# Editing a minibinder against a cupin type-2 domain-containing protein

The target is a cupin type-2 domain-containing protein.

Target sequence: MDKANIFGNLAKDLTREQFEPIVSTDGVLVERITSKAHVTPAGQWYDQERSEWVMVMQGAAKLEFETGEMLLLKQGDYVNIDSHVKHRVAWTCEQAETIWLAVHY

Starting minibinder: QLTEEEKAKKAFNLFTRLYGRKSEFTPEKREKLLAALKAAGISLEEFLSDVEDFFKNGKYAPRLVDVRQEFFGQR

All structures and effects below come from a structural model: they are plausible predictions, untested by experiment.

## F54->Y, Y60->L and Q69->R

Together, these edits were predicted to leave binding about the same, so the starting design remained the template, the basis for further edits. Binder F54, in helix 3, had covered target P21 through S24, whereas tyrosine only grazed P21. Leucine at loop position 60 kept contact with target E20 alone, and position 69, in helix 4, left target R16 to brush Y46. The binder shifted, and a new hydrogen bond from its G20 backbone to target R50 may have offset some losses.

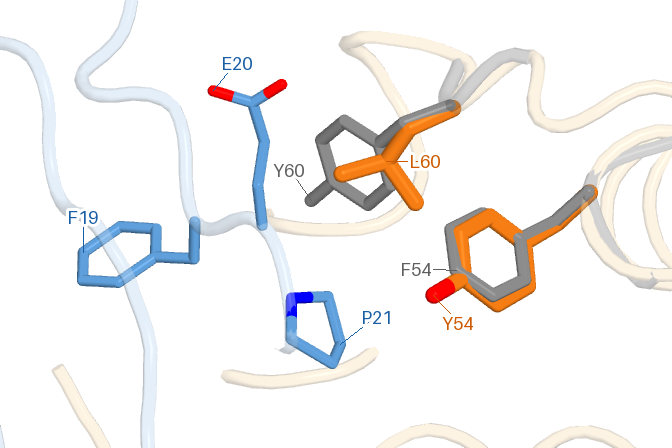
Y60->L and F54->Y near target F19, E20 and P21, with the old binder laid onto the new pose (old side chains gray, new ones orange, target residues blue). Throughout, dashed lines are the polar contacts of just the one model drawn; the discussion ignores those that don't recur across predictions.

## Q69->M

This edit was expected to hurt binding. Binder Q69 had rested against target R16, but with methionine the model could not place the binder reliably. A polar amide may have suited that charged neighbor better in this pose.

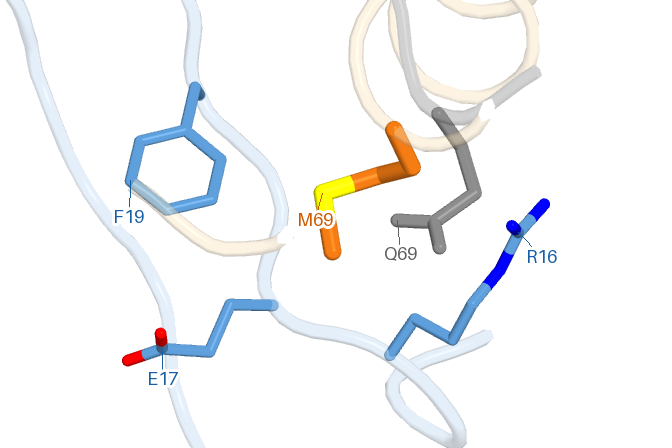
Q69->M beside target R16, E17 and F19.

## V65->E

Glutamate here was predicted to weaken binding. Binder V65, in helix 4, had touched target Q18, and the mutant had no dependable pose. The added negative charge may have been unwelcome near target E17.

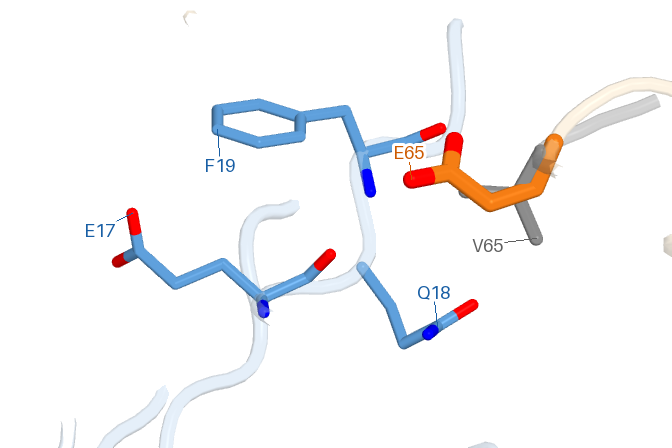
V65->E with target E17, Q18 and F19.

## L18->I

Binding was expected to suffer from this swap. Binder L18, in helix 1, had leaned on target P21 while its backbone hydrogen-bonded to target S24. With isoleucine, the placement became uncertain. Isoleucine branches closer to the backbone, which may have disturbed the helix or the fit against proline.

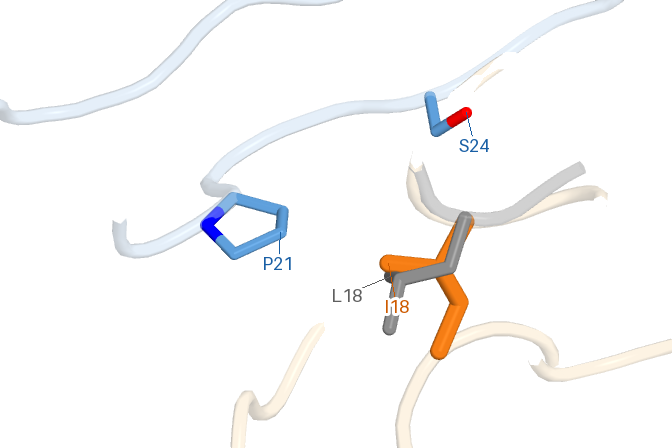
L18->I next to target P21 and S24.

## F54->K

The prediction for this mutant was much weaker binding. The ring of binder F54 had spanned target P21, I22, V23 and S24, and lysine left no convincing complex. A flexible, charged side chain was probably a poor cover for that largely nonpolar stretch.

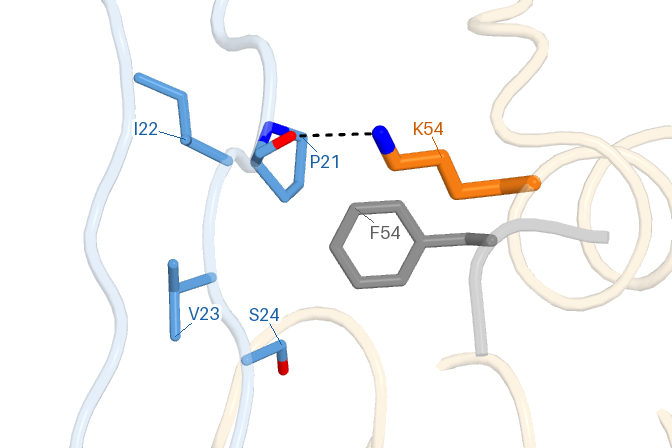
F54->K alongside target P21, I22, V23 and S24.

## Y60->L

On its own, this edit was predicted to strengthen binding, and the mutant became the template. Leucine gave up the tyrosine's hydrogen bond to the target F19 backbone but still lay against target E20 and P21. Meanwhile, binder Q69 gained a hydrogen bond to the target E17 backbone, and binder E70 formed a salt bridge with target R16. The smaller side chain may have let helix 4 settle more favorably.

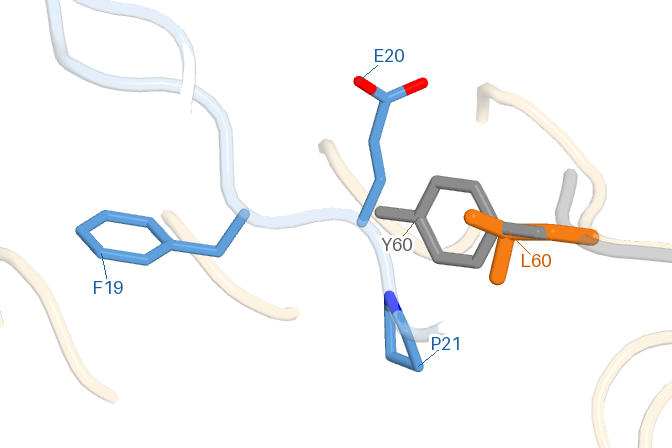
Y60->L near target F19, E20 and P21.

## G73->N

Asparagine at this loop position was expected to hurt binding badly. Binder G73 had made no steady contact, while N73 formed a backbone-to-backbone hydrogen bond with target D47. The binder shifted, however, losing its R17 salt bridge to target D26 and its F54 contacts with target P21 and I22. Those losses apparently outweighed the new bonds.

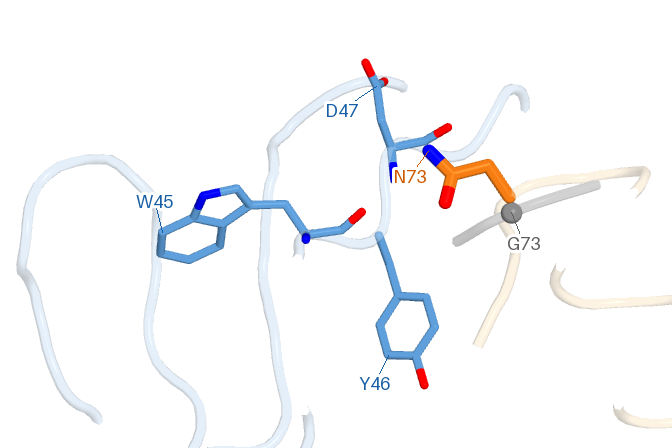
G73->N near target W45, Y46 and D47, with the old binder laid onto the new pose.

## N13->E, L18->A and L60->Y

This combination was predicted to weaken binding sharply, and its pose was unresolved. Binder N13, in helix 1, had lacked any steady contact. Alanine removed most of the L18 side chain that met target P21, and tyrosine undid the helpful edit at 60. Either could have contributed, but their effects were not separated.

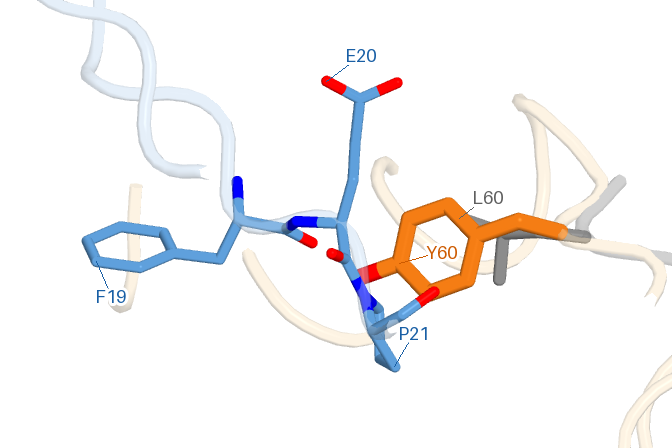
L60->Y near target F19, E20 and P21, with the mutant laid onto the template's pose.

## L18->V, G20->E and Q69->R

A large loss of binding was predicted, with no trustworthy placement. Valine shortened the binder side chain facing target P21, and arginine put a positive charge where binder Q69 had met target R16. Binder G20, in a loop, had only skimmed target L29 and R50, but may have needed glycine's flexibility.

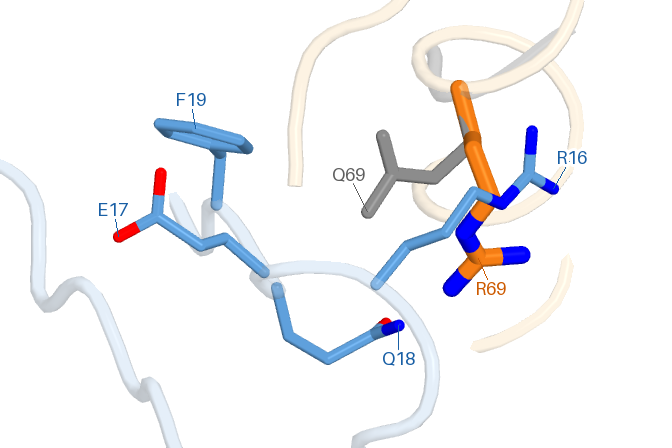
Q69->R beside target R16, E17, Q18 and F19, with the mutant laid onto the template's pose.

## G20->A, F54->N and R75->M

These edits were expected to hurt binding severely. Binder R75, the last residue, had formed a salt bridge with target E17 while lying against target F19, I33 and Y46. Methionine could not supply that charge, asparagine removed the ring facing target P21 and I22, and alanine restricted the loop at 20. No clear pose emerged to show which mattered most.

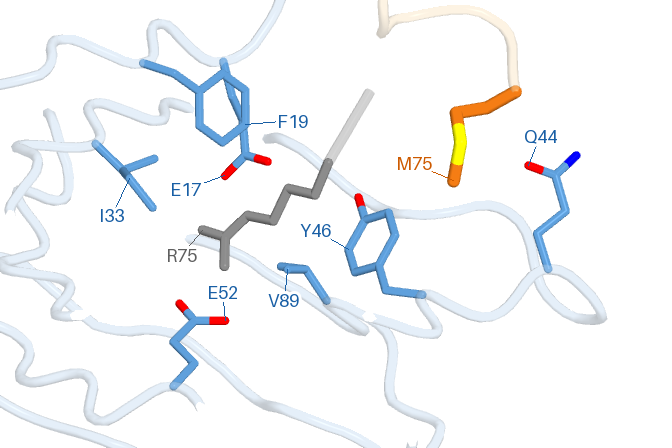
R75->M among target E17, F19, I33, Y46 and their neighbors, with the mutant laid onto the template's pose.

## L18->A, K22->R and Q69->R

Predicted binding fell steeply for this mutant, whose position on the target was uncertain. Binder K22, in a loop, had paired with target D26, and arginine preserved the charge needed for that. The trimmed side chain at 18 and the positive charge near target R16 were plausible causes, though neither was isolated.

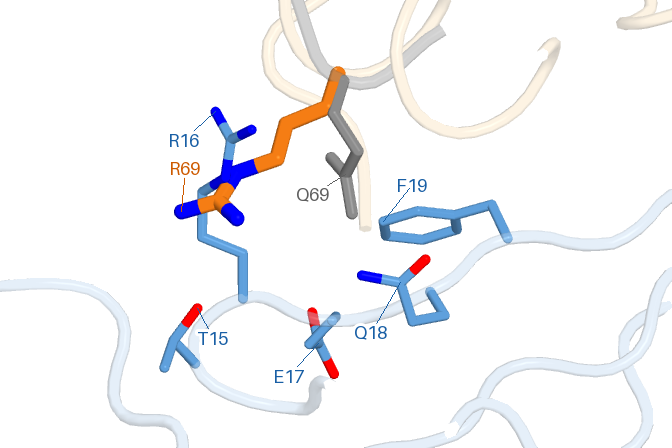
Q69->R near target T15 through F19, with the mutant laid onto the template's pose.

## Q69->M with L60 in place

On this template, methionine was predicted to weaken binding greatly. Binder Q69 had touched target R16 and hydrogen-bonded to the target E17 backbone, a bond methionine's side chain cannot make. M69 met target Y46 instead, and the binder moved. Its G20 gained backbone bonds to target S24, G27 and R50, but these apparently did not repay the lost links from binder R17, L18 and Y19 to target D26, P21 and F19, respectively.

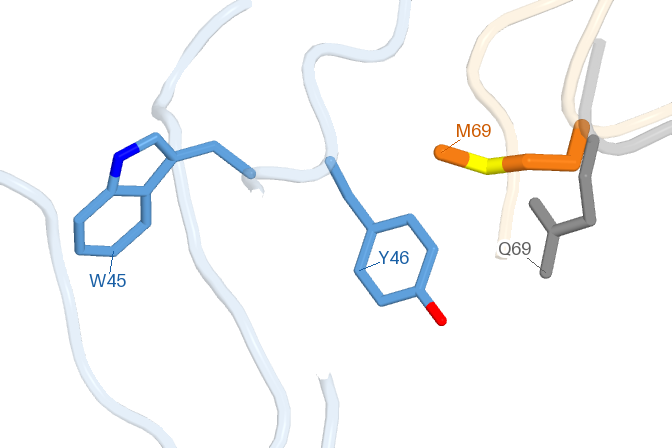
Q69->M near target W45 and Y46, with the old binder laid onto the new pose.

## P62->N

This edit in helix 4 was expected to hurt binding. Neither proline nor asparagine touched the target steadily, so the contacts offered no explanation. Proline's rigidity may have helped shape the binder itself.

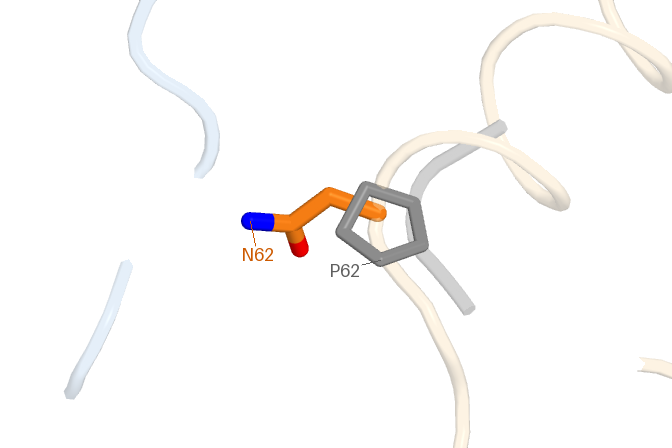
P62->N, with no target residue close enough to be drawn.

## Y19->M

Weaker binding was predicted for this helix 1 edit. Binder Y19 had lain against target F19 and P21 and hydrogen-bonded to the F19 backbone. Methionine, with neither ring nor hydroxyl, made only a backbone bond to target R50. The pose shifted and binder L18 left target P21, suggesting that tyrosine had helped hold the helix in place.

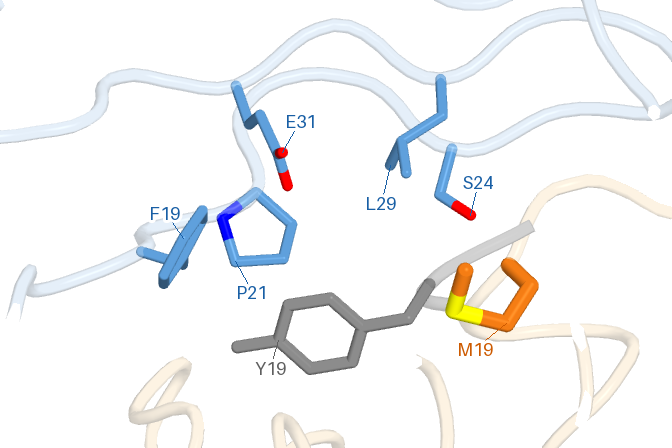
Y19->M with target F19, P21, S24, L29 and E31.

## F54->G, Q74->F and R75->Y

The trio was expected to hurt binding considerably, and the model found no firm pose. Glycine stripped away the binder ring covering target P21 and I22. In the binder's tail, phenylalanine replaced the glutamine touching target Y46, and tyrosine removed the charge paired with target E17. Several contacts were put at risk together, so no single cause stood out.

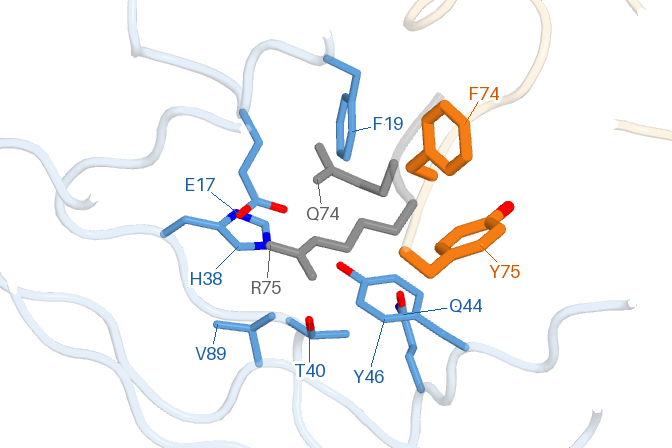
R75->Y and Q74->F near target E17, F19, Y46 and their neighbors, with the mutant laid onto the template's pose.

## R68->Y

Tyrosine here was predicted to weaken binding markedly. Binder R68, in helix 4, had rested on target F19, and the mutant could not be placed with confidence. A rigid, neutral ring may have fitted worse than a flexible, positive side chain, given the acidic target E31 nearby.

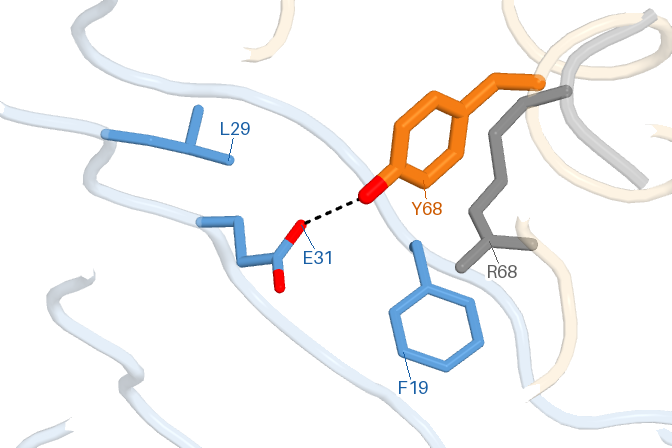
R68->Y beside target F19, L29 and E31.

## Q69->M, G73->N and Q74->E

This combination was expected to help binding, and it became the template. In a shifted pose, binder M69 traded target R16 and E17 for the nonpolar ring of F19. Binder N73 hydrogen-bonded to the target W45 backbone, and binder E74 left target Y46 for Q48, H104 and a salt bridge with R50. Binder G20 formed backbone bonds with target G27 and V28, while binder R17 lost its links to target S24 and D26.

Both Q69->M and G73->N had been predicted to hurt alone. E74's salt bridge may have secured a pose in which they were useful, but Q74->E was never tested alone, so the gain belonged to the group.

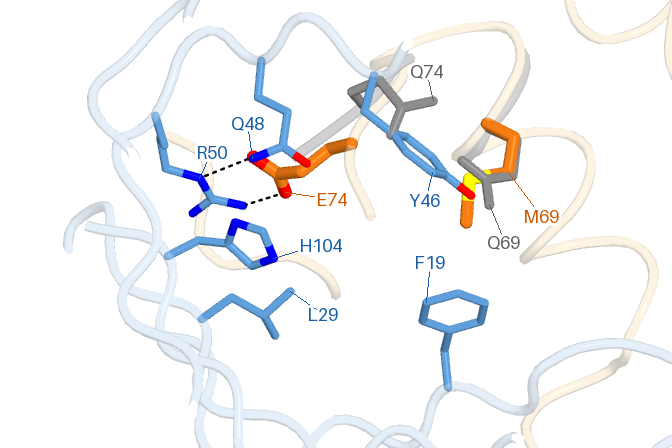
Q74->E and Q69->M among target F19, L29, Y46, Q48, R50 and H104, with the old binder laid onto the new pose.

## R17->S, G20->V and R75->F

These edits were predicted to weaken binding drastically, leaving no credible pose. Binder R17, in helix 1, had by now only grazed target S24. Valine may have crowded the close backbone pairing of binder G20 with target G27 and V28. Phenylalanine could not keep binder R75's salt bridge to target E17, in a pocket lined by target F19, I33, Y46, V89 and W100. The individual effects remained unknown.

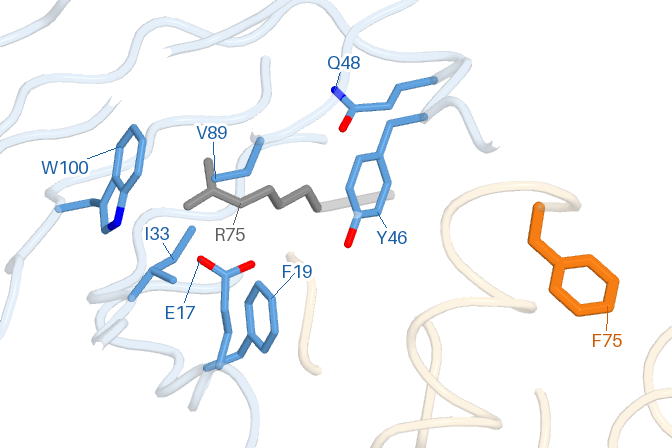
R75->F among target E17, F19, I33, Y46, Q48, V89 and W100, with the mutant laid onto the template's pose.

## The final design

The best design carried Y60->L, Q69->M, G73->N and Q74->E. It was predicted to bind far more strongly than the starting design, with a confidently modelled interface.

Final sequence: QLTEEEKAKKAFNLFTRLYGRKSEFTPEKREKLLAALKAAGISLEEFLSDVEDFFKNGKLAPRLVDVRMEFFNER

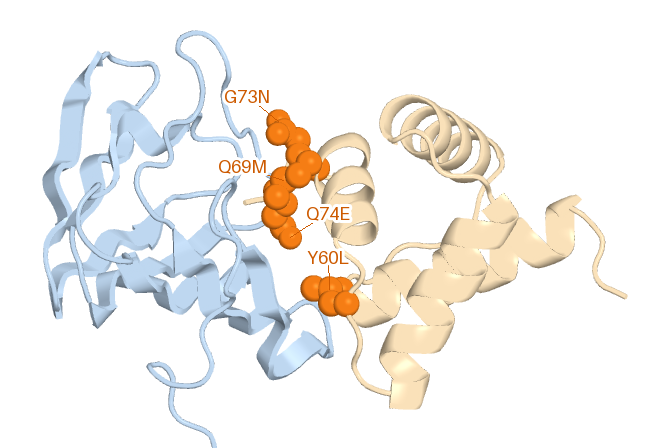
The whole final complex, with the target pale blue, the binder pale orange and the side chains that differ from the start as orange spheres.

## What this target wants from a binder

The predictions favored nonpolar cover for target F19 and P21, supplied by binder V65 and M69 on the former and L60 on the latter. Around that patch they favored complementary charges: binder D66 with target R16, R68 with target E31, E74 with target R50, and R75 with target E17. Arginine seemed well suited to position 75, offering both a long hydrocarbon stem for the pocket and a charged tip.

At the target's G27 and V28, the favored partner was the backbone of binder G20, supported by binder Y19 against target L29. Every mutant that replaced G20 or R75 was predicted to bind much worse, although each also carried other edits.

Single edits argued against isoleucine at binder position 18, methionine at 19, lysine at 54, asparagine at 62, glutamate at 65 and tyrosine at 68, all judged before the final pose arose. Context mattered too: the predictions favored M69 and N73 only when they came together with E74.